The starting design is a nanobody that sits against a thioredoxin-dependent peroxiredoxin, gripping it mainly with its CDR3 loop, with help from the other loops and the framework. The structures and binding effects described here are all computed, and would need experiments to confirm them.

Target: MKSAPAFSLKNQDSKMVSLSDYDGQWLLLYFYPKDDTPGCTKEACNFRDWKEYLAEKGLEVVGISKDSPQSHSKFAQKHKLNFTLLSDPDAVVIKAYEAYGEKKMFGKTYLGIKRNSYLIDPKGQIVKSYLNVNPSKHISEITKDFENFIQN

Starting nanobody: QVQLVESGGGSVQAGGSLRLSCAASGNTSRIYEIGWFRQGPGKEREGVASITGDGSKTYYTDSVKGRFTISQDNAKNTIYLQMNSLKPEDTAMYFCAGTITPPSDGEYPDDFDYWGRGTQVTVSS

Here is the predicted structure of the unmutated complex.
Amino acid sequence: MKSAPAFSLKNQDSKMVSLSDYDGQWLLLYFYPKDDTPGCTKEACNFRDWKEYLAEKGLEVVGISKDSPQSHSKFAQKHKLNFTLLSDPDAVVIKAYEAYGEKKMFGKTYLGIKRNSYLIDPKGQIVKSYLNVNPSKHISEITKDFENFIQN
Amino acid sequence: QVQLVESGGGSVQAGGSLRLSCAASGNTSRIYEIGWFRQGPGKEREGVASITGDGSKTYYTDSVKGRFTISQDNAKNTIYLQMNSLKPEDTAMYFCAGTITPPSDGEYPDDFDYWGRGTQVTVSS
Repeated sequence: MKSAPAFSLKNQDSKMVSLSDYDGQWLLLYFYPKDDTPGCTKEACNFRDWKEYLAEKGLEVVGISKDSPQSHSKFAQKHKLNFTLLSDPDAVVIKAYEAYGEKKMFGKTYLGIKRNSYLIDPKGQIVKSYLNVNPSKHISEITKDFENFIQN
Repeated sequence: QVQLVESGGGSVQAGGSLRLSCAASGNTSRIYEIGWFRQGPGKEREGVASITGDGSKTYYTDSVKGRFTISQDNAKNTIYLQMNSLKPEDTAMYFCAGTITPPSDGEYPDDFDYWGRGTQVTVSS
């Protein structure tokens, strides 16, 4: 297991949120490229739709992108998102979680945010990493794995 | 502000051809790049071909090079994808998409800003 890199970032209400605010809680931290695009919207809406179930099981969800707090606010209002979105405009936290790097599209190589998720336990340890996730399948993947973790 | 409408999808036998059209309307002068994405059954969406807004450069994913051609009709604000030598693995929903985000320091937007609803292409063996 690996200690989760610390963060202190503004949420969609421009209030500071830190990793230590989740001490004693399970956290799913997910990284996504850009607010209000089809893949990112599907991923966020799936987490929205399952938020009550995950919270009842003791799992908090937080999303991180480079978008501004104002963009996050508009994104959350438009899709009625009910969980925390954090703004990392300089990609410092994104890079610390190794969710930034080379990607390929149309035969071109470029730098971008990898769609990764990290399951973090109540002691701040990453117990599972999900790399380059499929937005359509990620929610069932998370719910199955988390139920197994809390049974043990 | 920008609307993209695809047409030209359908069913075709392997080895056949189809031409997809993407009609762009609204404030299109700010589009830096426009292209085609596709999503096959059980697969993630992938970029297929793109063209810069000024038409000067075209790009293709490896699996379609030599078979697909992207082109632009400047007079009609229409982007075409000519698909030749179609294979069953080309079966997918095809989406037209555009970005207003310029490339910067090796960065490129993962997701484009504007998307059409898609047009289905089915290639039977």

Numbering runs sequentially along each chain, not by an antibody scheme. The binder's F37, S50, Y59 and F112 gather around the target's F106, while its E33, D62, E107, D110 and D113 form salt bridges with target lysines. Each variant is built on the best design so far, the incumbent, and compared with it. Mutations are always in the binder.

Is there any binding penalty from Y to K at position 59, Y to L at 108 and P to K at 109? Y59, in CDR2, packs against target F106 and K108. In CDR3, Y108 lies against target M105, K108 and Y110 and hydrogen-bonds to that lysine, while P109 grazes target M105.

Prediction: Yes, a penalty. No reliable pose emerges. Trading two aromatic rings away and adding positive charge near target lysines may both contribute.

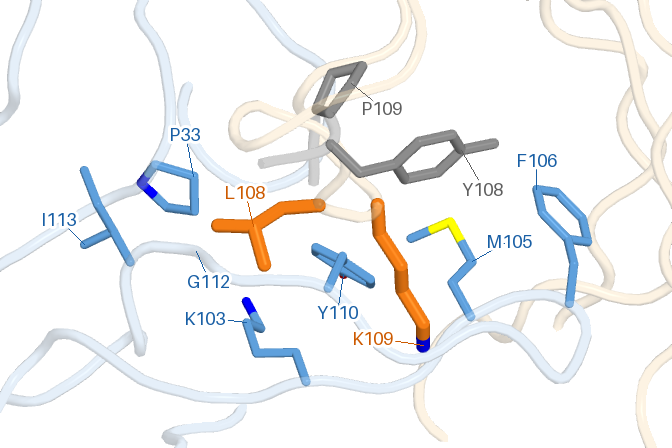
Y to L at 108 and P to K at 109, overlaid on the incumbent's pose near target M105, F106 and Y110, with old side chains gray, new ones orange and target residues blue. In every panel, a dashed line is a polar contact in that particular model; the text counts only contacts that most of the models share.

How does a variant with E to S at position 33, Y to L at 108 and F to K at 112 stack up against the incumbent? E33, in CDR1, pairs with target K108, Y108 covers the patch around target M105, and CDR3's F112 rests on target F106.

Prediction: Far behind it. The model cannot place this variant confidently. Removing a salt-bridging acid while putting a charge against a nonpolar ring is a plausible cause.

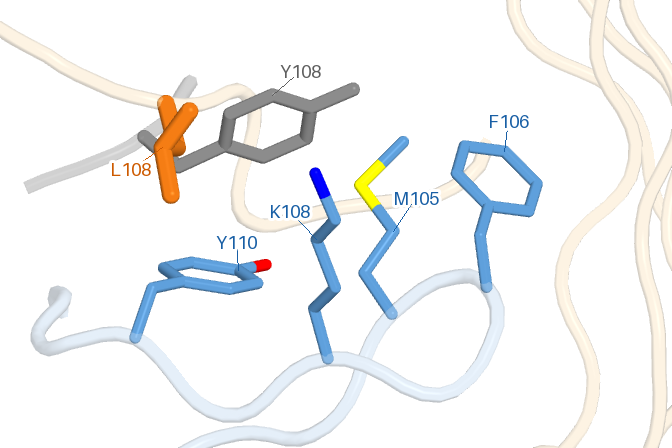
Y to L at 108, beside target M105, F106, K108 and Y110.

Could S to Q at position 50 weaken the interaction? This small CDR2 residue sits against target F106.

Prediction: Yes, it likely weakens it. The pose becomes uncertain, perhaps because the longer, polar glutamine crowds the space that the target's ring occupies.

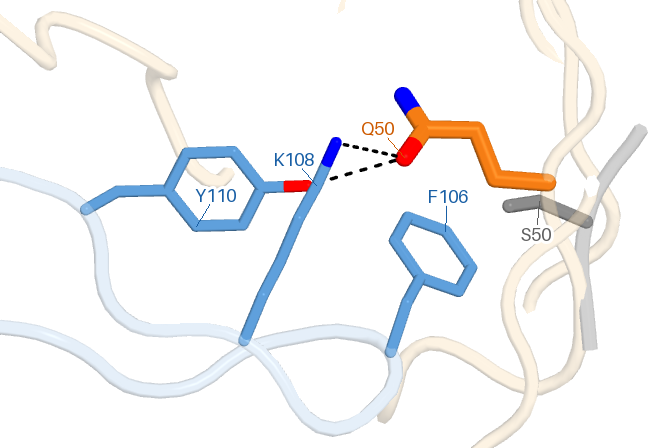
S to Q at 50, with target F106, K108 and Y110.

Do G to Q at position 106, Y to W at 108 and D to N at 110 carry a binding penalty? G106 makes a backbone hydrogen bond with target L111, and Y108 leans on target M105, K108 and Y110. D110 touches target P33, pairs with K103 and hydrogen-bonds to the I113 backbone.

Prediction: They do. No dependable pose is found, and added bulk cannot be separated from lost charge as the cause.

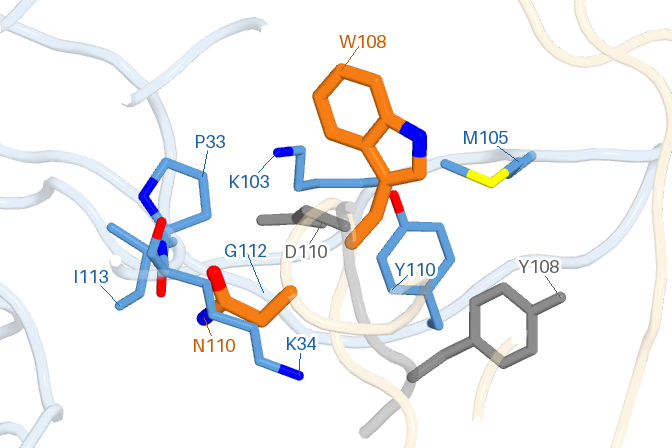
D to N at 110 and Y to W at 108, overlaid on the incumbent's pose near target P33, K103, M105 and Y110.

Where do Y to W at position 59, D to E at 110 and D to S at 111 leave binding? Y59 contacts target F106 and K108, D110 pairs with target K103, and D111 touches and hydrogen-bonds to target T37.

Prediction: Behind the incumbent. The binding geometry is unresolved. Serine may be too short to replace the aspartate's contacts, though either larger side chain could also fit poorly.

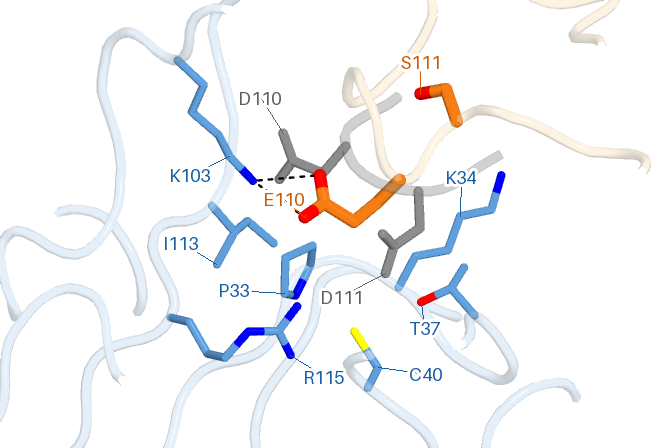
D to E at 110 and D to S at 111, near target P33, T37, K103 and R115.

Could P to L at position 103, G to S at 106 and E to D at 107 weaken binding? In CDR3, P103 has no steady contact, G106 bonds to the backbone of target L111, and E107 pairs with target K66 and hydrogen-bonds to target Y100.

Prediction: Unlikely; they should strengthen it. The pose shifts. L103 packs on target M105 and makes a backbone hydrogen bond to target Y110, S106 makes one to target K103, and D107 forms salt bridges with target K103 and R115. The binder's D105 now meets target K34, and its D110 reaches target G39 and P135. These gains apparently outweigh the contacts lost between binder E44 and target N134, and between binder Y108 and target K108. All three mutations carry forward in the new incumbent.

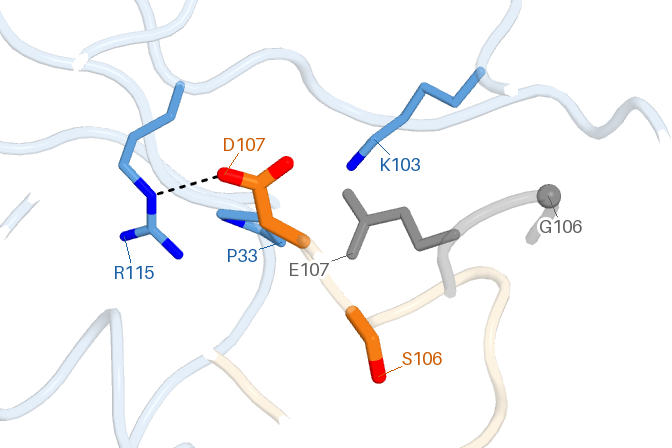
E to D at 107 and G to S at 106, with the previous binder overlaid on the new pose near target P33, K103 and R115.

Is there a binding cost to S to N at position 50, L to E at 103 and S to N at 104? S50 touches target F106, L103 contacts target M105 and Y110, and S104 only brushes target Y110, L111 and G112.

Prediction: Yes, a large one. No convincing pose remains. A carboxylate probably suits the greasy methionine poorly, and position 50 has again grown.

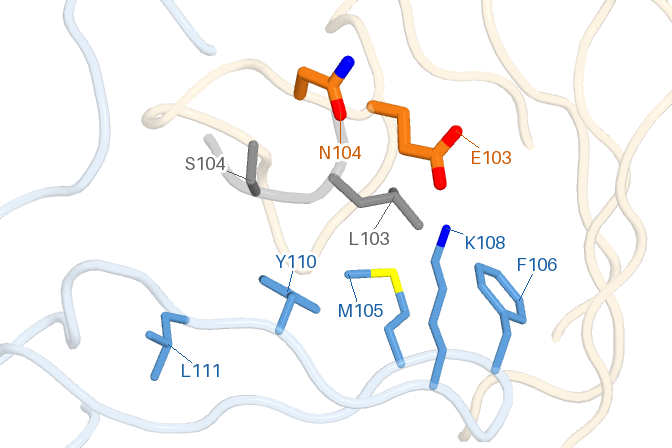
L to E at 103 and S to N at 104, overlaid on the incumbent's pose near target M105, F106, Y110 and L111.

How does F to L at position 112 compare with the incumbent? F112 now packs against both M105 and F106 of the target.

Prediction: Far behind it. The model loses confidence in the pose. Since leucine is also hydrophobic, the ring's size and flat shape seem to matter.

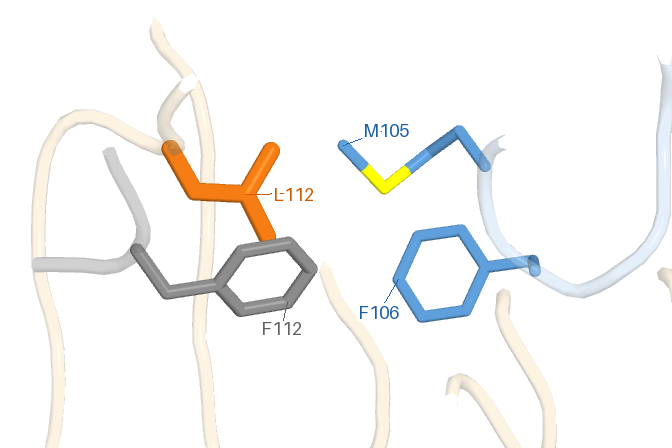
F to L at 112, beside target M105 and F106.

Might S to Y at position 50, L to I at 103 and D to I at 105 weaken the interaction? The original residues rest on target F106, M105 and K34, respectively.

Prediction: Yes, probably by a lot. The variant has no trustworthy pose. Tyrosine may overfill position 50, and isoleucine at 105 offers the target's lysine no complementary charge.

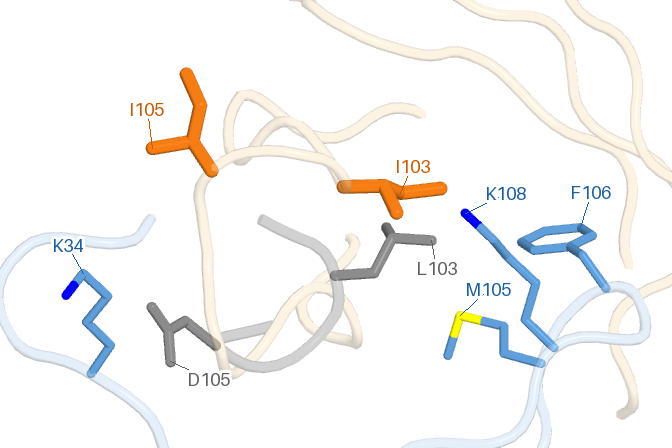
L to I at 103 and D to I at 105, near target K34, M105 and F106.

Any binding penalty from S to L at position 104? The serine barely reaches target Y110, L111 and G112.

Prediction: Yes, a penalty. The pose is uncertain, and such light contacts do not explain why. Leucine may disturb the loop's shape.

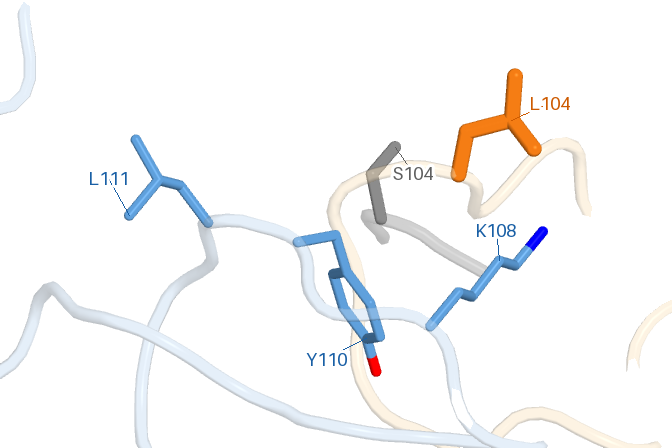
S to L at 104, overlaid on the incumbent's pose near target K108, Y110 and L111.

How does a variant with D to E at position 105, Y to I at 108 and D to F at 110 stack up? D105 touches target K34, and Y108 packs on target M105. D110 lies against target P135 and shares a backbone hydrogen bond with target G39.

Prediction: Far ahead of the incumbent. E105 adds a salt bridge to target K34, presumably through its longer reach. I108 packs on both target M105 and F106. F110 keeps the backbone bond and covers target N134 as well as P135, a proline that should suit an aromatic ring. Binder D107 loses its bridge to target K103. The credit belongs to the trio, which joins the incumbent.

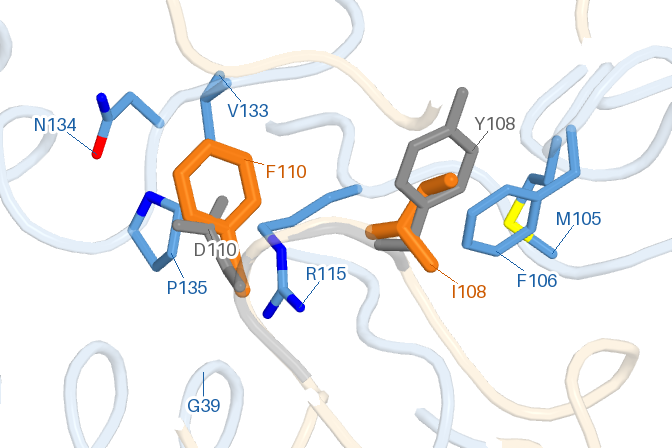
D to F at 110 and Y to I at 108, with target G39, M105, F106, N134 and P135.

Could D to S at position 111 weaken binding? In the current pose, D111 hydrogen-bonds to target T37 and the backbone of G39 and C40, and pairs with target R115.

Prediction: Yes, likely by a wide margin. S111 merely skims target P38 and G39. Binder F37 gains contact with target M105, but binder D62, T101 and E105 lose contacts with target K104, T37 and K34, respectively. The carboxylate appears to anchor a network that one short hydroxyl cannot hold.

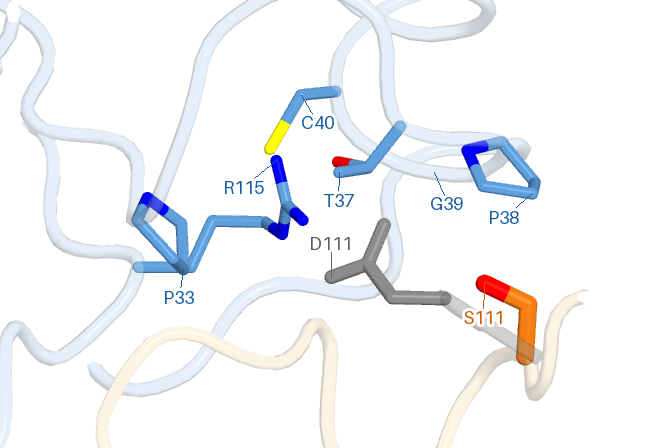
D to S at 111, among target T37, P38, G39, C40 and R115.

Is binding penalized by S to G at position 104, D to Y at 107 and I to M at 108? S104 grazes target Y110 through G112, D107 pairs with target R115, and I108 packs on target M105 and F106.

Prediction: Yes, heavily. No pose is well supported. Removing the acid opposite the arginine is one suspect, and extra flexibility from glycine and methionine is another.

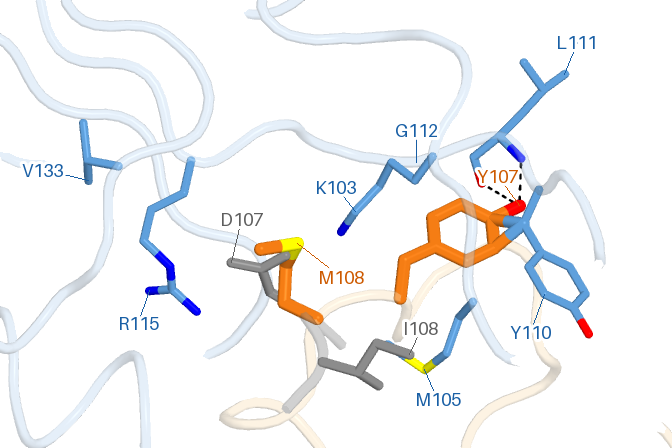
D to Y at 107 and I to M at 108, near target K103, M105 and R115.

How do R to S at position 30, S to P at 104 and I to Y at 108 measure up? R30, in CDR1, has no steady contact, S104 brushes the target strand around L111, and I108 rests on target M105 and F106.

Prediction: Far behind the incumbent. S30 stays out of contact, P104 barely meets the target, and Y108 still reaches target M105 and F106. However, binder L103 leaves target F106, and binder S106 loses its bond to target K103. Proline may be distorting the loop.

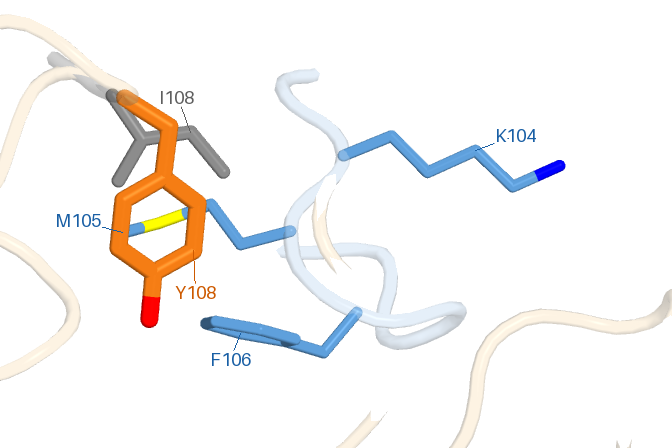
I to Y at 108, shown from the three-mutation variant with target K104, M105 and F106.

Could I to Y at position 108 weaken the interaction on its own? It restores the starting residue where isoleucine contacts target M105 and F106.

Prediction: Yes, it likely does. Y108 keeps only target M105, and binder L103 again loses target F106. The compact isoleucine seems to let this cluster pack better. The drop is smaller than before, suggesting that the mutations at 30 or 104 added harm.

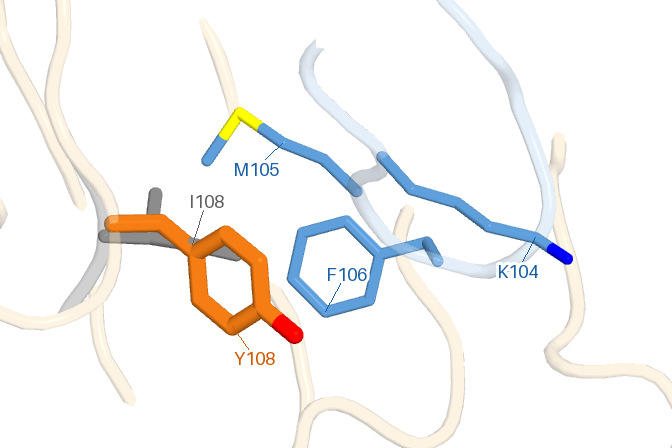
I to Y at 108 alone, with target K104, M105 and F106.

Any binding penalty from S to I at position 106? The serine makes a backbone hydrogen bond to target K103.

Prediction: None; it's a large bonus. I106 keeps that bond, binder D107 regains its salt bridge to target K103, and binder E44 gains one with target K137, although binder T101 leaves target T37. No new contact of its own explains the gain, so the branched side chain may work by steadying the loop. The mutation is kept.

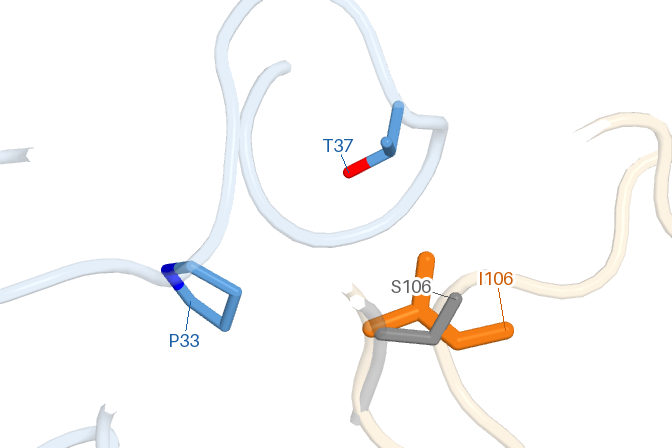
S to I at 106, near target P33 and T37.

That variant is the best design overall, with a confidently modelled interface and predicted binding far better than the start. Its mutations all lie in CDR3: P to L at 103, D to E at 105, G to I at 106, E to D at 107, Y to I at 108 and D to F at 110.

Final nanobody: QVQLVESGGGSVQAGGSLRLSCAASGNTSRIYEIGWFRQGPGKEREGVASITGDGSKTYYTDSVKGRFTISQDNAKNTIYLQMNSLKPEDTAMYFCAGTITPLSEIDIPFDFDYWGRGTQVTVSS

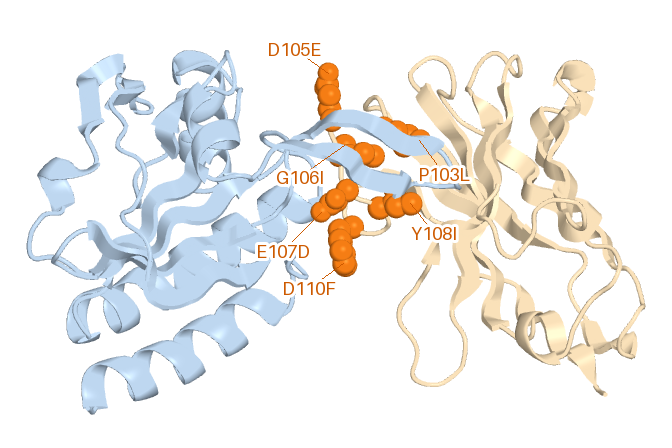
The whole final complex, with the target pale blue, the binder pale orange and side chains that differ from the start as orange spheres.

The predictions favor a binder that wraps the target's M105 and F106 in well-fitted nonpolar side chains: leucine at 103, isoleucine at 108 and phenylalanine at 112, supported by F37, Y59 and a small serine at 50. Around that core they favor acids, above all binder D111 at target T37, G39, C40 and R115, along with D107 facing target K103 and R115, and E105 facing target K34. Isoleucine at 106 is favored, and phenylalanine at 110, against target P135, belongs to a successful combination. The changes to avoid are enlarging binder position 50, putting leucine at 104 or 112, returning tyrosine to 108 and stripping the carboxylate from 111. Variants that put charges into the nonpolar core also fare poorly, though each carries other mutations too.